# Side-chain replacements in a minibinder against a Nisaea SRPBCC domain-containing protein

Target, the SRPBCC domain-containing protein from Nisaea: MTLTFLKSPRGADPVVVEGRFKVPPERLFRAWTTPEDLLNWFGGDNMLETAKVDLRTGGSWHFTFEEKDGTRDVLHGEYLEVEAPSRLVFSWRHHKLTEAGRGEDTPASEVTLTFEADGEETFMRLVHRHVESEGSRSNIGGGWEASFSKIRALVEETATETAPLETA

Starting minibinder, 69 residues: MTEEQRFYEENRPQFEAMARLAARGGPYTRADRRLFRQVLSKLDKALQKFGAEAPVSRYLAALIRGASR

The predicted pose of the binder on its target:
């Protein structure tokens, strides 16, 4: 009952997260690919500070989080498939930035997102493959559960509008 | 008190801050964005626990919509 979206066992490979959302596929696809939306929902307690998206096959994406205790998390990768509004596949790497410099990237993992229309709802499914450690897979699963909760509230309550917090 | 009322009271300062943000409008600061994200999480919890028609759910949704544009 405490997990609405996470369907894979804790620590399993792949991590599978899915749910139904009362919006068309285009709204969900936009939430995943628009920096303004991403800044409002992506991430857990760490606040996303920048989001850069070059939305094309072979394009890159790059997210930085707020600095905490002298350290900044960075997520980045490449889009492997871009099929608006139904499918998005991208590679996933993580490193830290500190005063000492850039840490080592994790090995690439891969996220597959699909959005399947079903009447006025969309079934969104995320499969995150090749995360190497059981601990990391468990953490990533929890992160996706929390993120799906925020994106659901955002898209269902702003279905006809752009996300609100465009800063000057 | 009801479980819904307790949920509201436990979060009252945060929800009141969100109400002030929604009434004020932009331009939005970094602190405004953090508050918005926190209330978004609370809205989803309220939707799951109490349903969309509960007073607290309708209230928080209105705050999110008021700040969304």
């Amino acid at each position: 009952m405490t997990l609405t979206f996470l369907k894979s066992p804790r620590g399993a490979d792949p991590v599978v997260v899915e749910g139904r959302f009362k919006v068309p596929p285009e709204r969900l696809f936009r939430a995943w690919t628009t920096p303004e939306d991403l800044l409002n929902w992506f991430g857990g307690d760490n606040m996303l500070e920048t989001a850069k998206v070059d939305l094309r096959t072979g394009g890159s994406w790059h997210f930085t989080f707020e600095e905490k205790d002298g350290t900044r998390d960075v997520l980045h990768g490449e889009y492997l498939e871009v099929e608006a509004p139904s499918r998005l596949v991208f590679s996933w790497r993580h490193h830290k930035l500190t005063e000492a410099g850039r840490g080592e990237d994790t090995p690439a993992s891969e996220v597959t997102l699909t959005f399947e229309a079903d009447g006025e709802e969309t079934f969104m499914r995320l499969v995150h493959r090749h995360v190497e450690s059981e601990g990391s897979r468990s953490n990533i699963g929890g992160g996706w559960e929390a993120s799906f909760s925020k994106i659901r509230a955002l898209v269902e309550e702003t279905a006809t509008e752009t996300a609100p917090l465009e800063t000057a | 008190m009801t479980e819904e009322q307790r949920f509201y009271e436990e979060n009252r300062p945060q929800f009141e801050a969100m109400a002030r943000l929604a009434a004020r409008g932009g331009p939005y600061t970094r602190a405004d964005r953090r508050l918005f994200r926190q209330v978004l999480s609370k809205l989803d919890k309220a939707l799951q626990k109490f349903g969309a028609e509960a007073p607290v759910s309708r209230y928080l949704a209105a705050l999110i919509r008021g700040a969304s544009r």

The binder's second helix lay across two parts of the target: Asn40 with the loop running on to Met47, and a helix bearing Lys150, Ala153 and Leu154. Around them, target Glu49, Glu66, Arg152 and Glu157 formed salt bridges with the binder. All structures, and all verdicts on whether binding rose, fell or held, were computed rather than measured.

Each variant was compared with the template, the best design up to that point, beginning with the starting sequence. Replacements came in groups, so explanations involving any single one are inferences.

## R33H+R34F+R65K

R33H+R34F+R65K made the modelled interaction far weaker and left no reliable pose. Binder Arg34 and Arg65 had formed salt bridges with target Glu66 and Glu157, respectively. Phenylalanine could not supply the first, while lysine kept the charge for the second but had less reach.

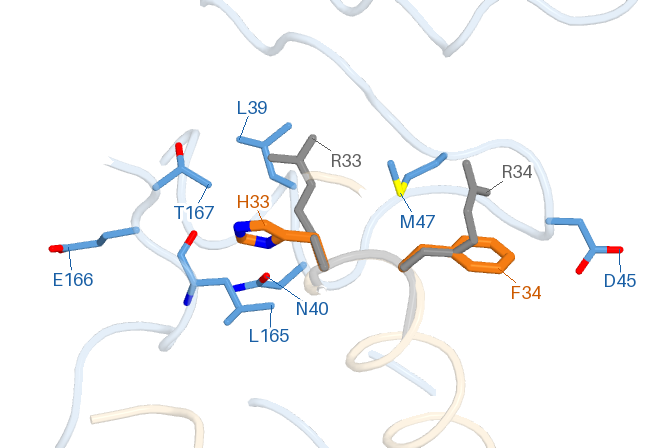
R33H+R34F overlaid on the template's pose, with old side chains in gray, new ones in orange and target residues, including Leu39, Asn40 and Met47, in blue. Throughout, dashed lines are the polar contacts of just the one model drawn; the description keeps to bonds found in a majority of the models.

## P27L+S41W+I64H

With P27L+S41W+I64H, the modelled interaction became much weaker. All three original residues had only grazed the target, so lost contacts explained little. A bulky tryptophan may have crowded target Lys150, but no dependable pose was available to show it.

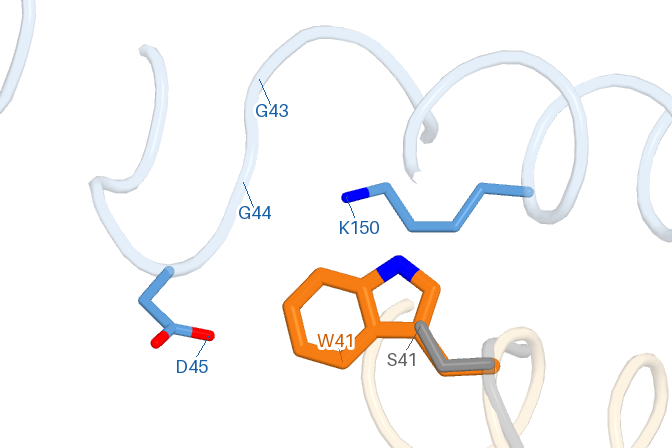
S41W laid onto the template's pose near target Gly43, Gly44, Asp45 and Lys150.

## F36Y+L40F+D44F

F36Y+L40F+D44F weakened the modelled interaction, and the binder's placement became uncertain. Binder Phe36 and Leu40 had both rested against target Leu154, where extra bulk may have fitted poorly. Replacing binder Asp44 also removed the carboxylate that had hydrogen-bonded to target Ser149 and paired with Arg152.

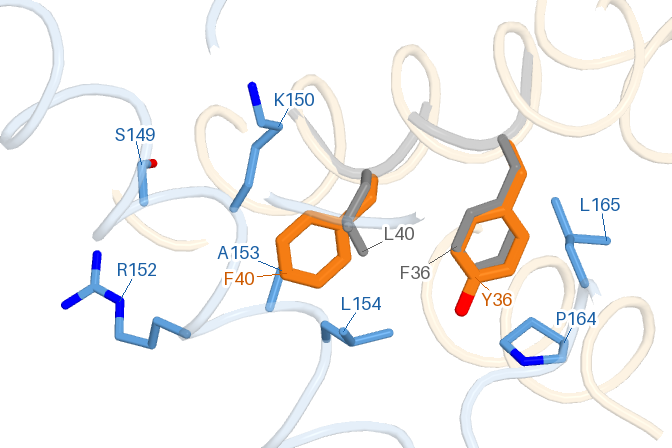
L40F+F36Y superposed on the template's pose beside target Lys150, Ala153 and Leu154.

## R37M+L43F+A61G

The modelled interaction was weaker with R37M+L43F+A61G, which gave no clear binding arrangement. Binder Arg37 had hydrogen-bonded to the backbone of target Phe42, Gly43 and Gly44, something a methionine side chain could not do. The other replacements resized two residues that had leaned on target Glu157.

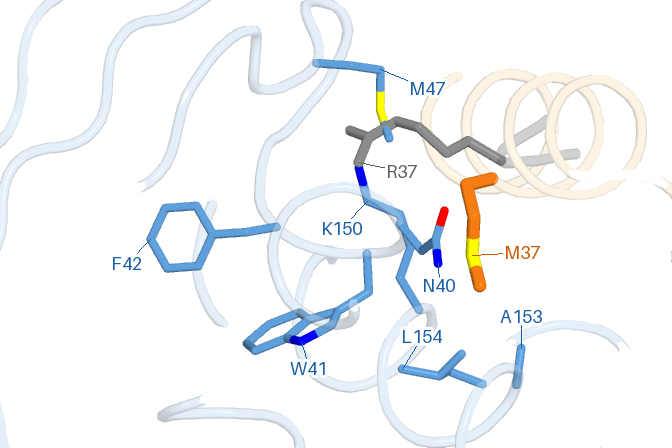
R37M with target Asn40, Trp41, Phe42, Met47 and Lys150.

## L43F+A61V+A67V

L43F+A61V+A67V gave a far weaker modelled interaction, with no settled pose. Binder Leu43 had sat against target Ala153 and Glu157, and binder Ala61 against that same glutamate. Enlarging both may have held the binder away from the target helix.

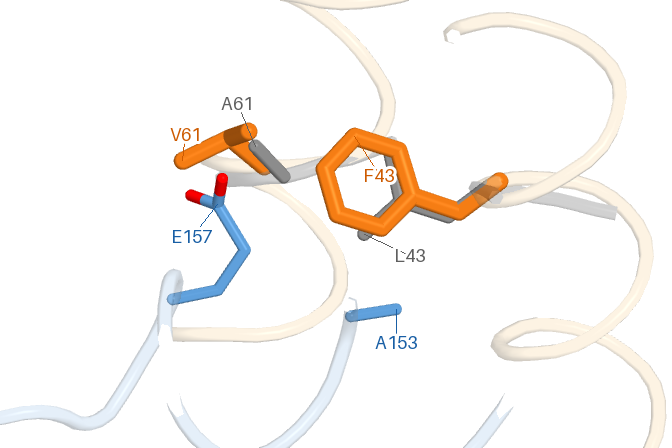
L43F+A61V overlaid on the template's pose next to target Ala153 and Glu157.

## Y28M+R33L+R69Y

After Y28M+R33L+R69Y, the modelled interaction weakened sharply and the binder could not be placed reliably. Binder Tyr28 had packed against target Leu165, whereas binder Arg33 had made only glancing contacts and Arg69 no lasting ones. Losing the aromatic ring may have mattered, though these contacts hardly explained so large a drop.

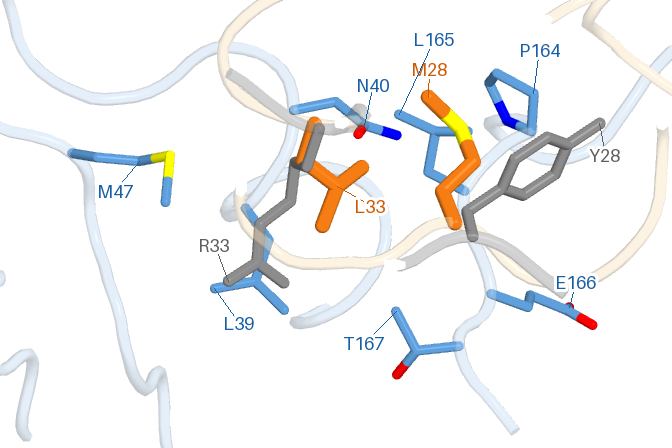
R33L+Y28M laid onto the template's pose near target Leu39, Met47 and Leu165.

## D32S+L40V+S41L

D32S+L40V+S41L left the modelled interaction much weaker and the pose unresolved. Of the three original residues, only Leu40 had been well seated, against target Lys150, Ala153 and Leu154. Valine, shorter and less suited to a helix, probably covered that patch less well.

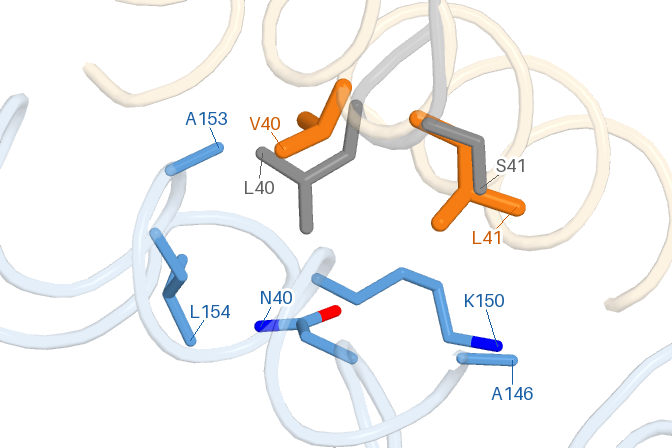
L40V+S41L superposed on the template's pose with target Lys150, Ala153 and Leu154.

## K49L+A52R

K49L+A52R made the modelled interaction stronger. Binder Ala52, in a loop, had lacked a stable partner, but arginine there formed salt bridges with target Glu156 and Glu157, despite lying near the like charge of target Lys22. Binder position 49 made no lasting contact before or after, so the new charge pairs were the likelier cause. Both replacements passed into the template.

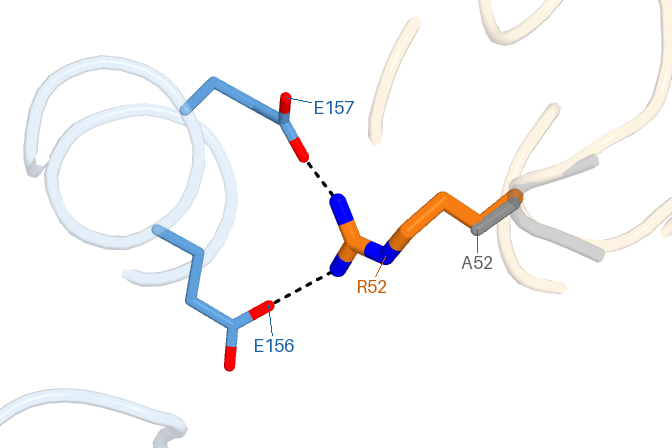
A52R beside target Glu156 and Glu157.

## Q48R+R65M

The modelled interaction became far weaker with Q48R+R65M, and no trustworthy pose emerged. Binder Gln48 had hydrogen-bonded to target Thr4, and a longer, charged arginine may have suited that contact poorly. Neutral methionine could not keep the salt bridge from binder Arg65 to target Glu157.

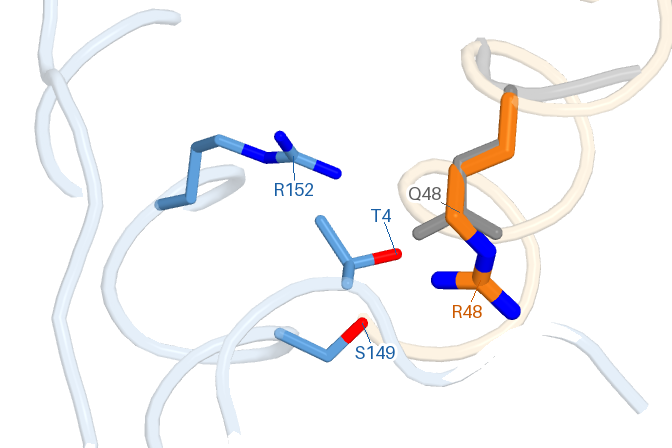
Q48R overlaid on the template's pose near target Thr4, Ser149 and Arg152.

## R37W+R65H

R37W+R65H greatly weakened the modelled interaction, leaving the placement in doubt. In this template, binder Arg37 had hydrogen-bonded to the backbone of target Leu39, Phe42, Gly44 and Asn46. A rigid indole was unlikely to reproduce that network, and a short, mostly neutral histidine was a poor partner for target Glu157.

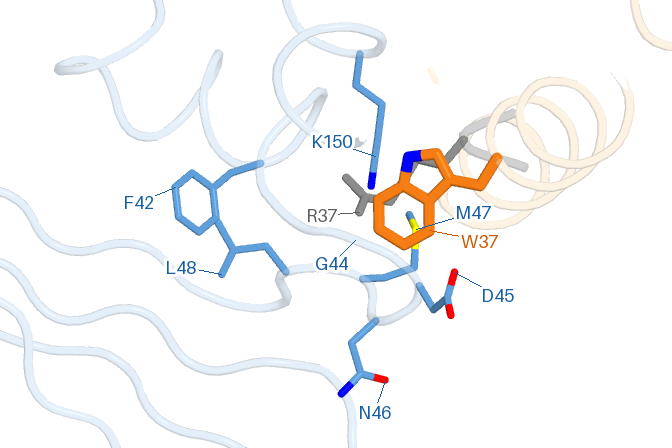
R37W with target Phe42, Gly44, Asn46 and Met47.

## R33Y+S41E

A much weaker modelled interaction followed R33Y+S41E. Binder Arg33 had by now rested on target Leu39 and Met47, and a stiff ring may have fitted there less well than its flexible chain. Glutamate at binder position 41 might have paired with target Lys150, but without a reliable pose its effect remained unclear.

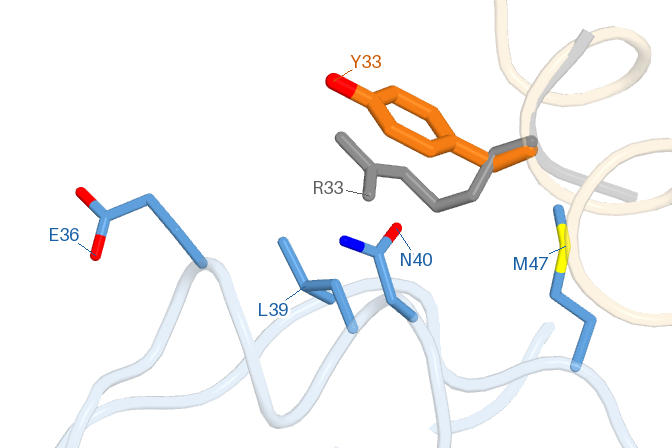
R33Y laid onto the template's pose beside target Glu36, Leu39, Asn40 and Met47.

## R24S+R37N+L47G

With R24S+R37N+L47G, the modelled interaction grew stronger. Binder Asn37 exchanged arginine's backbone network for hydrogen bonds to the target's Trp41 backbone and Lys150, and removed a positive charge from beside that lysine. Binder positions 24 and 47 had little or no target contact in either form.

Elsewhere, binder Pro27 gained packing against target Ala168, and binder Leu40 against target Trp41, while binder Arg30 and Arg33 lost theirs against target Met47 and Leu39, respectively. The gain could not be assigned to one replacement, and all three were carried forward.

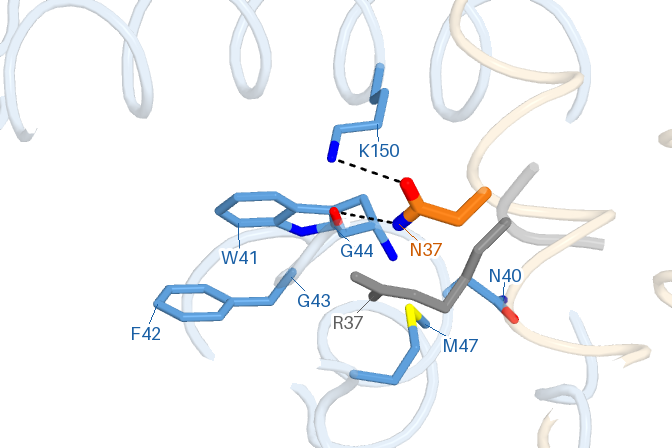
R37N with target Trp41, Phe42, Met47 and Lys150.

## R34K+N37I+R52L

R34K+N37I+R52L produced a far weaker modelled interaction and no dependable pose. Isoleucine lacked the hydrogen-bonding amide of binder Asn37, and leucine could not form salt bridges with target Glu156 and Glu157. Lysine at binder position 34 stayed positive but may have missed arginine's bonds to the backbone of target Gly44 and Asp45.

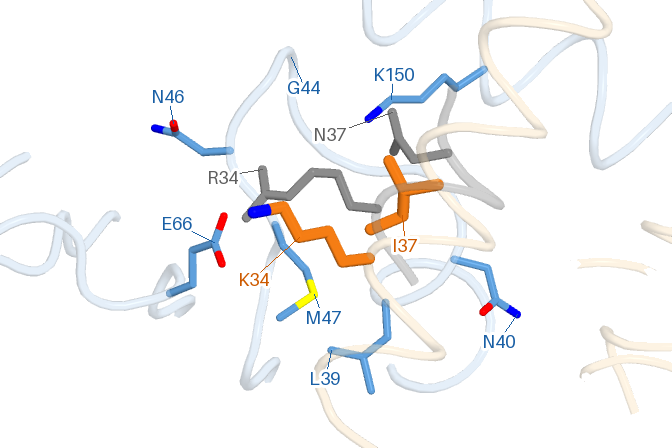
N37I+R34K near target Gly44, Met47, Glu66 and Lys150.

## Y28V+N37M+L40Q

The modelled interaction weakened steeply with Y28V+N37M+L40Q, and the pose was uncertain. Binder position 37 again lost its hydrogen-bonding group, while a polar glutamine replaced the leucine nestled among target Trp41, Lys150, Ala153 and Leu154. Valine also offered target Leu165 less surface than tyrosine had.

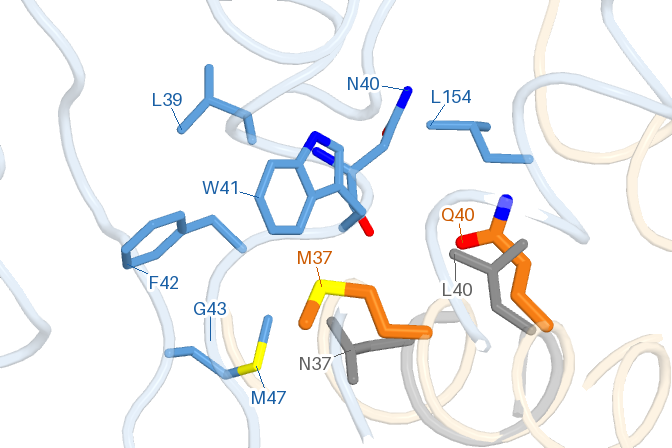
N37M+L40Q superposed on the template's pose with target Trp41, Met47 and Leu154.

## R20E+Y28M

R20E+Y28M gave a weaker modelled interaction and a shifted pose. Binder Tyr28 had lain against target Leu165 and shared a backbone hydrogen bond with Ala168, whereas methionine only brushed target Asn40. Binder Pro27, Phe36 and Asn37 also lost their contacts with target Ala168, Leu165 and Trp41, respectively. Since binder position 20 had no lasting contact either way, the missing tyrosine was the more plausible cause.

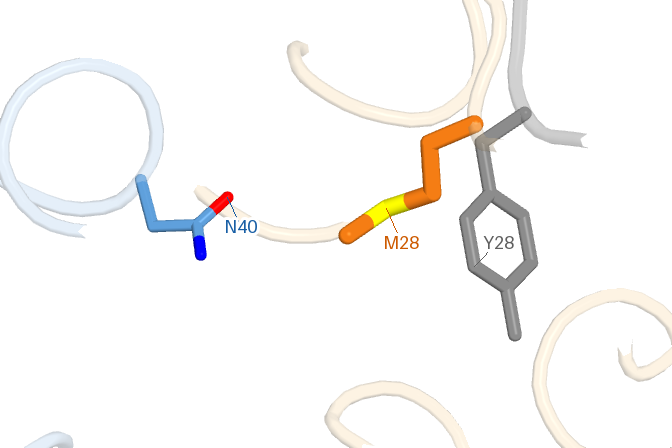
Y28M near target Asn40, with the template binder laid onto the new pose.

## L40V+A61V+R65D

With L40V+A61V+R65D, the modelled interaction was far weaker and the binder sat differently. Its Val40 met target Ala146 instead of the patch around Leu154, and its Val61 met target Leu3 instead of Glu157. Binder Asp65 paired with target Arg152, suggesting that the charge reversal had helped drive the third helix away from target Glu157.

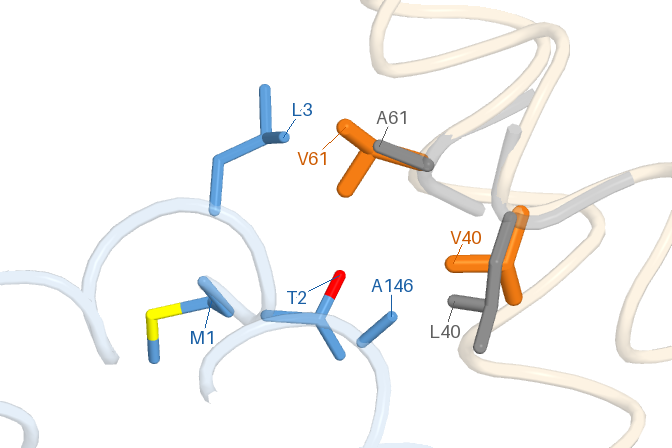
L40V+A61V beside target Leu3 and Ala146, with the template binder laid onto the new pose.

## S24R+T29S+N37R

S24R+T29S+N37R strengthened the modelled interaction and became the template. In place of asparagine's hydrogen bonds, binder Arg37 bonded to the backbone of target Leu39, Phe42 and Gly44, and it packed against target Asn40, Met47 and Lys150 despite the lysine's like charge. Binder Arg33 regained target Leu39, while binder Pro27 and Leu40 lost target Ala168 and Trp41.

Binder positions 24 and 29 made no persistent contact. Because the exchange at position 37 had accompanied a gain in both directions, always alongside other replacements, it did not establish whether arginine or asparagine was preferable.

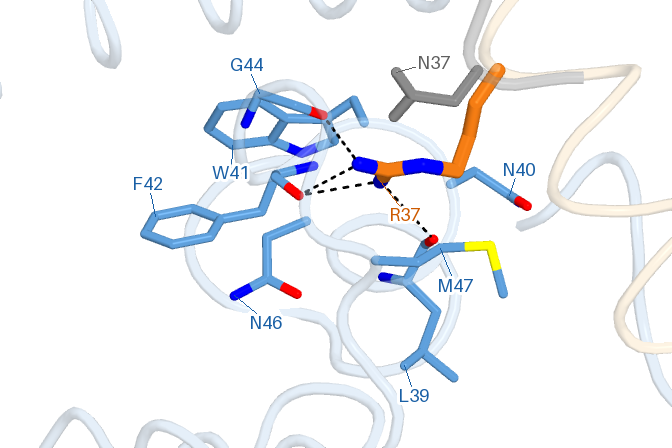
N37R with target Leu39, Asn40, Phe42, Gly44 and Met47.

## T29S+L47G+K49L+A52R in the complex

The best design overall: MTEEQRFYEENRPQFEAMARLAARGGPYSRADRRLFRQVLSKLDKAGQLFGREAPVSRYLAALIRGASR

This design differed from the start by T29S+L47G+K49L+A52R, with binder positions 24 and 37 restored to arginine. Its modelled interaction was far stronger than the start's, and its interface was predicted with confidence. Among the changed residues, only Arg52 made steady contact with the target.

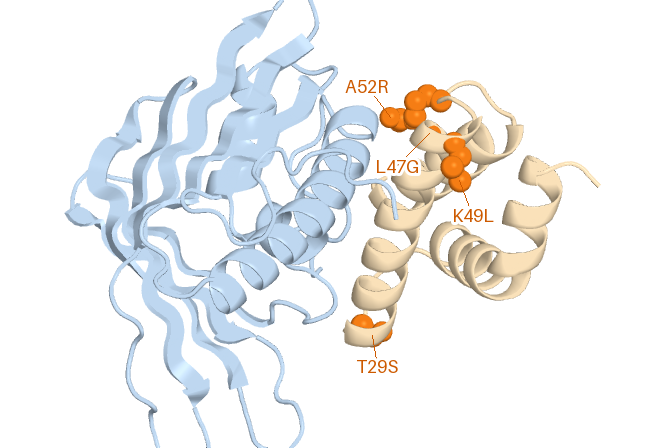
The whole final complex, with the target in pale blue, the binder in pale orange and the side chains of T29S+L47G+K49L+A52R as orange spheres.

## What the predictions favored

The predictions favored a second helix with a hydrophobic face, where binder Phe36, Leu40 and Leu43 covered the target surface around Ala153 and Leu154, with a small Ala61 alongside on the third helix. Binder position 37 was best served by a hydrogen-bonding side chain, arginine or asparagine, directed at the target backbone.

Around this center, they favored complementary charges: binder Arg30 and Arg34 for target Glu49 and Glu66, binder Arg52 for target Glu156 and Glu157, binder Arg65 for target Glu157, and binder Asp44 for target Arg152. The long chains of binder Arg30, Arg33 and Arg34 also covered target Met47, and binder Gln48 supplied a hydrogen bond to target Thr4.

Judging from grouped replacements, the binder changes to avoid were hydrophobic residues at position 37, resizing Leu40 or making it polar, enlarging Ser41, Leu43 or Ala61, and giving up Tyr28 or Arg65.